The target is the YtzH-like protein from Mesobacillus foraminis.

Target sequence: MSYYEHPDKQGLFQAAQQGMKQATDVYTGMDPSSPEYGSQLSNLMQEVNEAIQQIQTAISYASDHQRMQLGQYLDILQSILTDVNKLN

Starting minibinder: EEEEEEEEEEEYTEEELEQEAEFAEEIAKAFSKVLKRRKKKAKEILKNRTGDPSEDYRETVLRTLVTSAGKILKLAIQQIIALKSLLDALSASQ

Structure prediction before any mutation:
């Protein structure tokens, strides 16, 4: 783990956005009529958890307005997990 | 005078706000499309019911995905509005 380096606030925020995008890409591709729906659910849960980890990493360095956005991303992702868990 | 450490201005530059708005716009576009598609599929499932129990589960999943997509779209639009307001304020302070 390279701790010595000055944190790149913008890079960490963009990585969190990318994680959010990957999770939402999986979410938007889900099809309940697909024979692969079970795999899509499992993949969604994995991508959402990874995005949450990236967001939590970015929060420590985020500006006030970026931290508010990251918090909203967390709320959305947690809501998706809650809804998806009900569908198991 | 030299390069700014940008201790406070690093919170939001015009470039950062523009990137954030572009991200929110891409999310809004994707979710608008998927919301329309999922609503259409939900209507098809209701119209073409065969009595198969798996249709009830699929309908429930699809309704949940429509609700979540609508929430995400709303949040993306709210972010676009907020970021445009910040961009206007930044331009006015110039």
């Amino acid at each position: 783990m390279s701790y010595y380096e000055h944190p790149d606030k913008q890079g960490l925020f963009q990585a969190a956005q990318q994680g959010m995008k990957q999770a939402t890409d999986v979410y938007t591709g889900m099809d309940p009529s697909s024979p692969e729906y079970g795999s899509q659910l499992s993949n969604l849960m994995q991508e959402v958890n990874e995005a949450i980890q990236q967001i939590q990493t970015a929060i420590s360095y985020a500006s006030d307005h970026q931290r508010m956005q990251l918090g909203q991303y967390l709320d959305i992702l947690q809501s998706i997990l809650t809804d998806v868990n009900k569908l198991n | 005078e030299e390069e700014e450490e940008e201790e406070e201005e690093e919170e939001y530059t015009e470039e950062e706000l523009e990137q954030e708005a572009e991200f929110a716009e891409e999310i809004a576009k994707a979710f608008s499309k998927v919301l329309k598609r999922r609503k259409k599929k939900a209507k098809e499932i209701l119209k073409n019911r065969t009595g198969d129990p798996s249709e009830d589960y699929r309908e429930t999943v699809l309704r949940t995905l429509v609700t979540s997509a609508g929430k995400i779209l709303k949040l993306a639009i709210q972010q676009i509005i907020a970021l445009k307001s910040l961009l206007d304020a930044l331009s006015a302070s110039q």

Every structure and every change in binding described here is a computed prediction rather than a measurement.

## Variant 1: p.Phe23Asn + p.Arg38Tyr

Together, p.Phe23Asn + p.Arg38Tyr in helix 1 leave predicted affinity about unchanged. Binder Phe23 lies against target Gln17, Met20, Lys21 and Tyr73, whereas the smaller Asn only grazes Gln17 and Tyr73. Binder Tyr38 keeps Arg's hydrogen bond to the target's Tyr27 backbone and leans on Pro32, while binder Arg37 takes over the bond to the target's Met30 backbone. The two effects cannot be separated, and the starting design remains the parent, the one each new variant is built on and compared with.

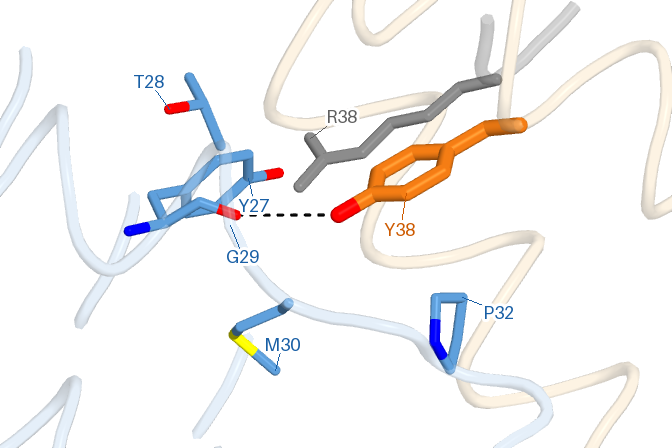
The p.Arg38Tyr site near target Tyr27, Met30 and Pro32, with the old side chain gray, the new one orange and target residues blue. The close-ups each come from a single predicted structure, whose polar contacts are dashed; the text counts only contacts that most of the models share.

## Variant 2: p.Phe31Val

With p.Phe31Val in helix 1, the design is predicted to bind worse. Binder Phe31 covers target Thr24, Tyr27 and Thr28; Val meets Tyr27, Ile76 and Ile80 in a different pose. A short, branched side chain probably cannot fill the ring's space, and Phe stays.

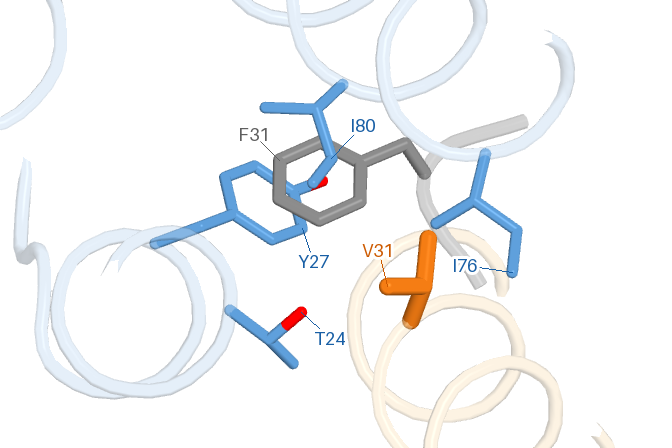
The p.Phe31Val site with target Thr24, Tyr27, Ile76 and Ile80, the old binder overlaid on the new pose.

## Variant 3: p.Ile27Leu

Predicted affinity rises with p.Ile27Leu, also in helix 1. The binder's Ile hardly reaches target Thr24, but Leu rests against both Met20 and Thr24. Branching farther from the backbone may fit this patch better. Among other changes, binder Arg38 gains a salt bridge to target Asp83, while binder Val61 and Thr64 lose contact with target Leu87. This variant becomes the parent.

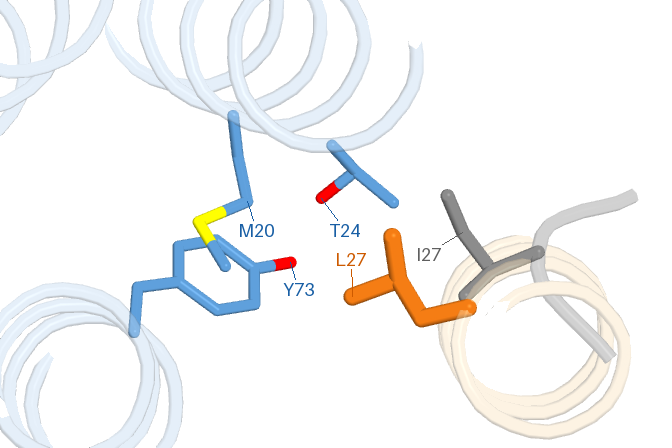
The p.Ile27Leu site beside target Met20, Thr24 and Tyr73.

## Variant 4: p.Tyr12Met

The helix 1 mutation p.Tyr12Met is predicted to destabilize the complex greatly. Both side chains touch target His65, but hydrogen bonds disappear between binder Glu20 and target Gln66, and between binder Gln79 and the target's Gln69 backbone. Flexible Met may brace this end of the interface less well than a rigid ring. Tyr is kept.

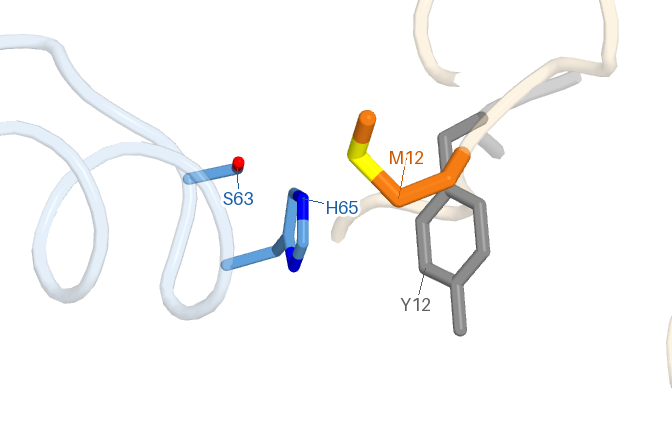
The p.Tyr12Met site next to target Ser63 and His65.

## Variant 5: p.Leu83Ser

In helix 2, p.Leu83Ser makes little difference to predicted affinity. The binder's Leu sits against target Gln69, and Ser hydrogen-bonds to it instead. Glutamine offers both a nonpolar stem and a polar amide, so this may be an even trade. The parent keeps Leu.

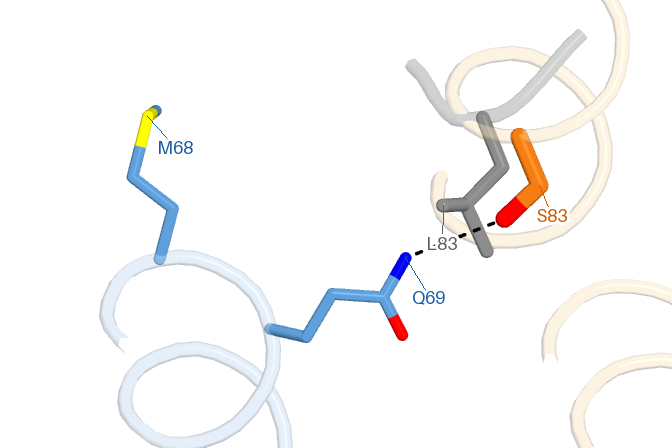
The p.Leu83Ser site with target Met68 and Gln69.

## Variant 6: p.Tyr12Phe

By the model, p.Tyr12Phe makes the design less likely to bind. Only a hydroxyl is removed, and the ring still contacts target His65, so local contacts do not explain the result. Farther away, binder Arg38 loses its salt bridge to target Asp83. Tyr again stays.

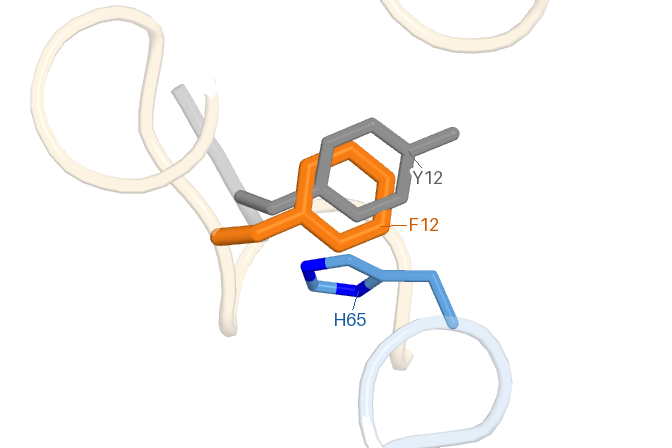
The p.Tyr12Phe site alongside target His65.

## Variant 7: p.Glu10Ala

Predicted affinity holds about level with p.Glu10Ala. At this position early in helix 1, neither residue makes a lasting contact with the target, which is probably why the charge matters little. The mutation is not kept.

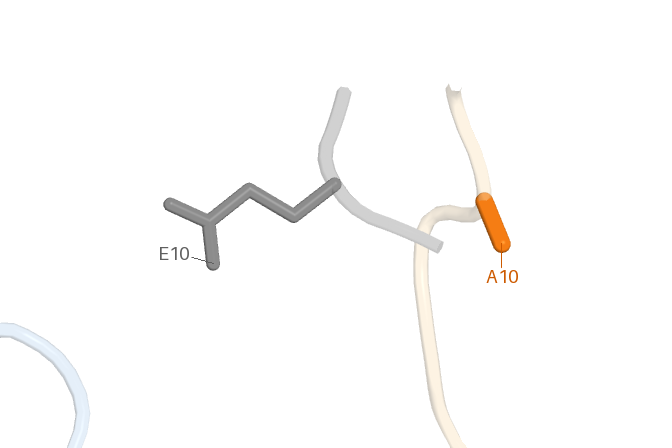
The p.Glu10Ala site, with the old binder overlaid on the new pose and no target residue close enough to draw.

## Variant 8: p.Glu9His + p.Gln79Tyr

The pair p.Glu9His + p.Gln79Tyr is predicted to stabilize the complex. Binder position 9, in a loop, has no persistent target contact either way. In helix 2, binder Gln79 hydrogen-bonds to target Gln72 and the Gln69 backbone, whereas Tyr lies against both without those bonds.

The pose also shifts: binder Tyr12 gains a hydrogen bond to target Gln69, and binder Glu20 exchanges its bond to target His65 for bonds to Gln17 and Tyr73. The new ring is the likelier cause, but neither mutation is tested alone. Both pass into the new parent.

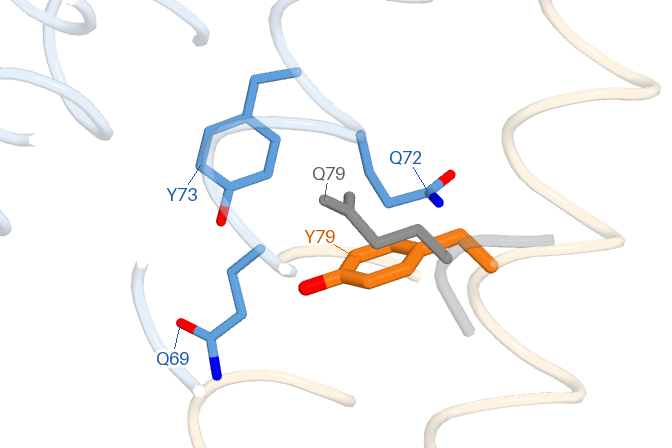
The p.Gln79Tyr site with target Gln69, Gln72 and Tyr73.

## Variant 9: p.Arg38Thr

Predicted affinity falls sharply with p.Arg38Thr. In the parent, binder Arg38 runs along target Tyr27 and hydrogen-bonds to its backbone and side chain. With Thr, the model cannot place the binder reliably, plausibly because the side chain is too short to make that contact. The parent is unchanged.

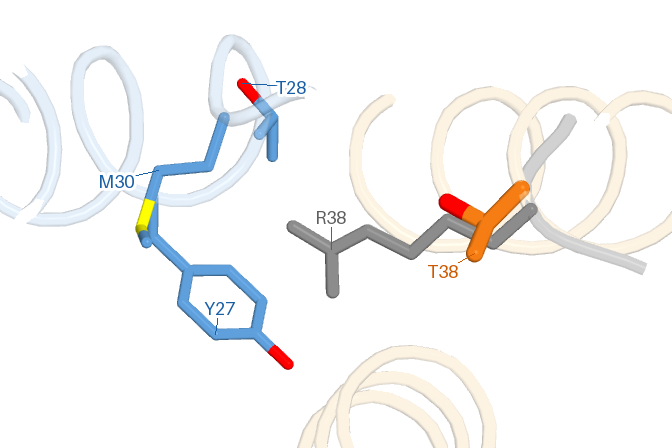
The p.Arg38Thr variant overlaid on the parent's pose, near target Tyr27, Thr28 and Met30.

## Variant 10: p.Phe31Asn

The p.Phe31Asn variant is predicted to bind far worse and is dropped. Binder Phe31 now sits against target Thr24 and Ile76, while Asn yields no dependable binding arrangement. A small polar amide probably cannot replace the ring's broad nonpolar surface.

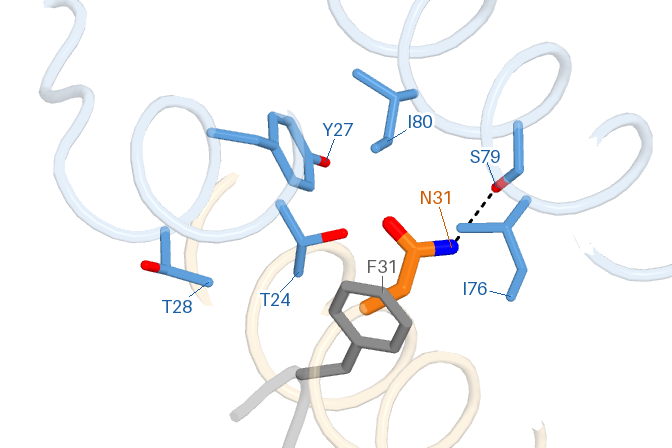
The p.Phe31Asn site among target residues including Thr24, Tyr27, Ile76 and Ile80.

## Variant 11: p.Glu8Asp + p.Phe31Tyr

With p.Glu8Asp + p.Phe31Tyr, the design is predicted to bind about as well as the parent. Binder loop residue 8 has no steady partner on the target in either form. Binder Tyr31 keeps the contact with target Thr24, adds a hydrogen bond to it, and touches Tyr27 instead of Ile76. Set beside Val and Asn, this suggests that a large aromatic ring is what matters. Neither mutation is carried forward.

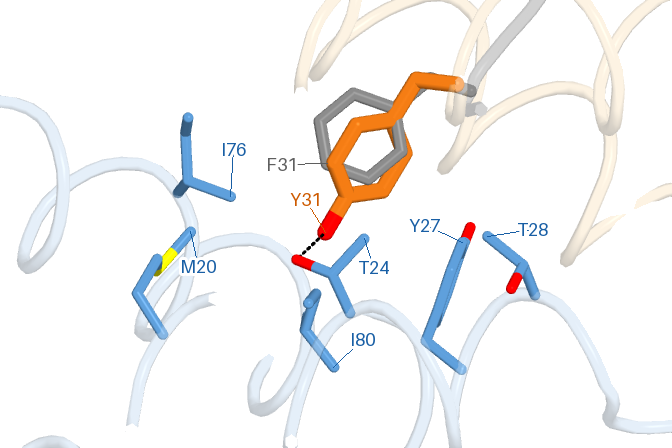
The p.Phe31Tyr site with target residues including Thr24, Tyr27 and Ile76.

## Variant 12: p.Tyr57Ala

The helix 2 mutation p.Tyr57Ala is predicted to be roughly neutral. Binder Tyr57 only brushes target Tyr37 and Leu87, and Ala makes no lasting contact, so the ring seems to contribute little despite its size. The parent stays as it is.

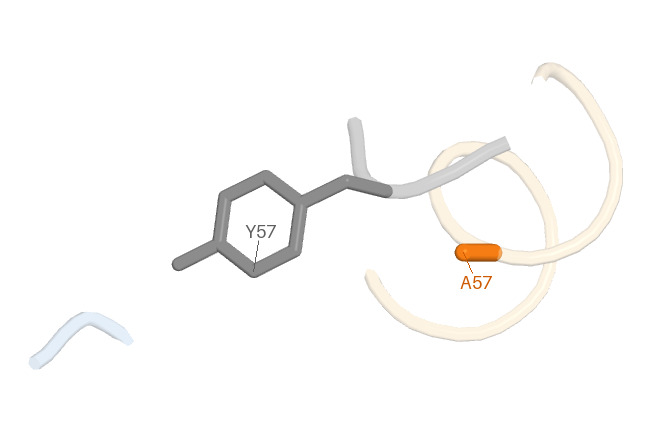
The p.Tyr57Ala site, with the old binder superimposed on the new pose and no target residue near enough to show.

## Variant 13: p.Glu20Arg

Reversing a helix 1 charge with p.Glu20Arg gives much lower predicted affinity. Binder Glu20 hydrogen-bonds to target Gln17 and Tyr73; Arg makes neither bond and lies against Phe13, Gln66 and Gln69. Binder Tyr12 also loses its bond to target Gln69. This polar cluster appears to prefer a compact acceptor to a long, positively charged donor, and Glu stays.

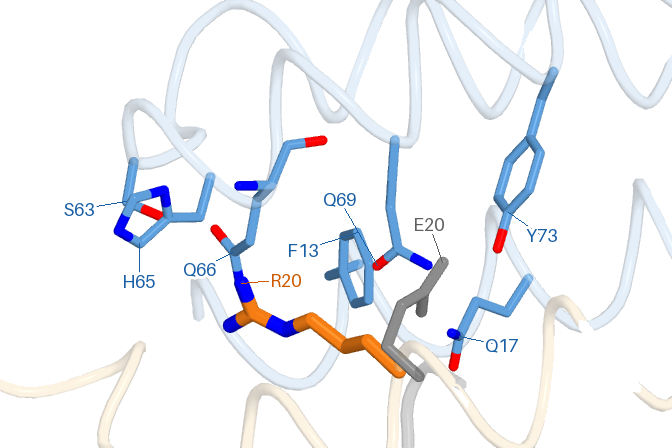
The p.Glu20Arg site with target residues including Phe13, Gln17, Gln66, Gln69 and Tyr73.

## Variant 14: p.Arg38Trp + p.Ala69Arg

Combining p.Arg38Trp + p.Ala69Arg makes the design far less likely to bind, by the model. In the parent, both binder positions hydrogen-bond to target Tyr27, with Ala69 in helix 2 using its backbone. The variant has no reliable pose from which to read new contacts, and this result alone cannot assign blame to either mutation. The pair is dropped.

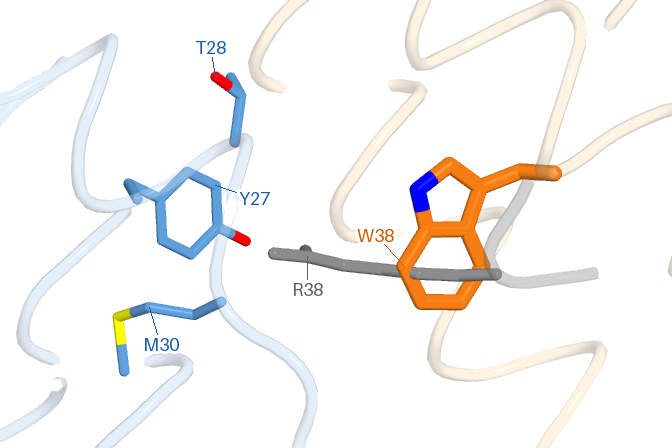
The p.Arg38Trp site of the double variant, with target Tyr27, Thr28 and Met30.

## Variant 15: p.Arg58Ala

Predicted affinity is lower with p.Arg58Ala in helix 2. Binder Arg58 rests on the target's loop residues Pro32 and Ser33, whereas Ala scarcely reaches Pro32. Arg makes no salt bridge to the target here, so its value probably lies in its long contact surface. It is retained.

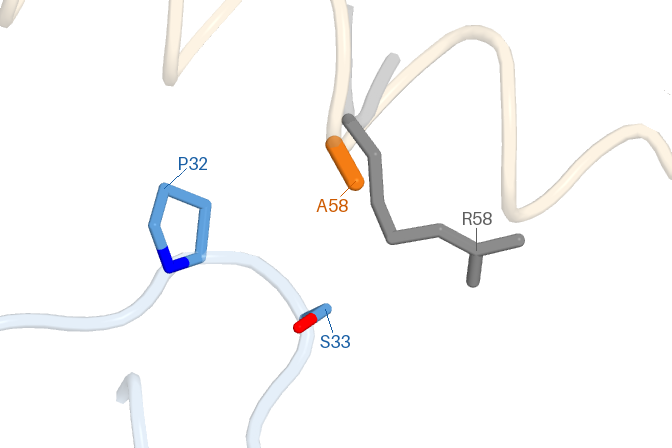
The p.Arg58Ala site beside target Pro32 and Ser33.

## Variant 16: p.Arg38Ala

The mutation p.Arg38Ala is predicted to destabilize the complex severely and is not kept. It removes the side chain that lies along and hydrogen-bonds to target Tyr27, and no trustworthy pose emerges. As with Thr, too little reach is a reasonable explanation.

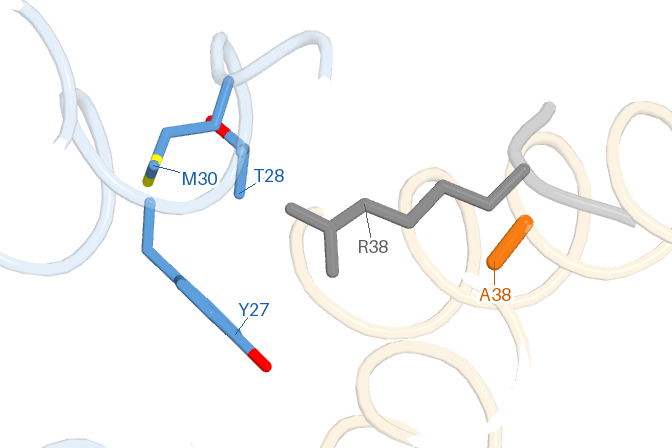
The p.Arg38Ala site near target Tyr27, Thr28 and Met30.

## Variant 17: p.Arg38Trp

With p.Arg38Trp alone, predicted affinity is higher, and the mutation is kept. Trp gives up Arg's hydrogen bonds to target Tyr27 but stays against that residue and bonds to the target's Met30 backbone. The indole probably suits the site because it combines a broad surface with a hydrogen-bond donor. Elsewhere, binder Ser68 gains a bond to target Asp83, and binder Glu20 switches from target Gln17 and Tyr73 back to His65.

Variant 14 differs from this one only by p.Ala69Arg, so that mutation accounts for its large predicted loss, at least alongside Trp. Crowding near target Tyr27 is a possible reason.

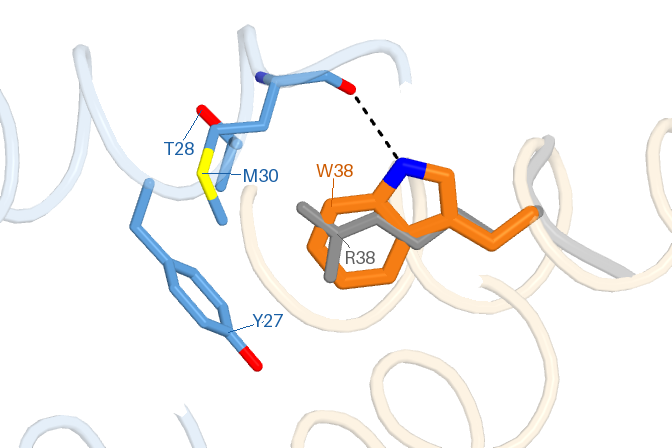
The p.Arg38Trp site with target Tyr27, Thr28 and Met30.

## What the predictions favor

Variant 17 is the best design overall. It carries p.Glu9His + p.Ile27Leu + p.Arg38Trp + p.Gln79Tyr, has a confidently modelled interface, and is predicted to bind far better than the starting design.

Final sequence: EEEEEEEEHEEYTEEELEQEAEFAEELAKAFSKVLKRWKKKAKEILKNRTGDPSEDYRETVLRTLVTSAGKILKLAIQYIIALKSLLDALSASQ

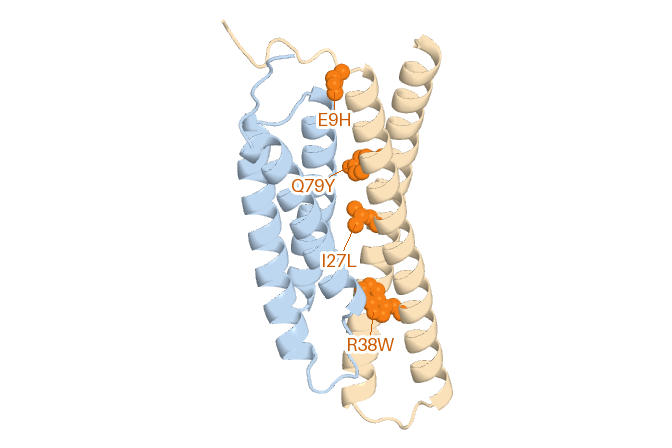
The whole final complex, with the target pale blue, the binder pale orange and side chains that differ from the start as orange spheres.

The predictions favor large side chains around target Thr24 and Tyr27. Binder position 31 suits Phe, and apparently Tyr, while position 38 suits a large residue that can also donate a hydrogen bond, with Trp ahead of Arg. At binder position 27, Leu is preferred to Ile for reaching target Met20 and Thr24.

At the polar end, around target His65 and Gln69, the model favors binder Tyr12 and Glu20. Binder Tyr79, which ends up against target Gln72 and Ile76 and hydrogen-bonded to Asp75, also looks useful, though it is only tested together with binder His9. At the other end, binder Arg58 supplies a long side chain against the target's Pro32 loop.

The changes tried at binder positions 10, 57 and 83 make little predicted difference. The ones to avoid, by the model, are small residues at binder positions 31, 38 or 58, Met or Phe at 12, Arg at 20, and Arg at 69 alongside Trp38.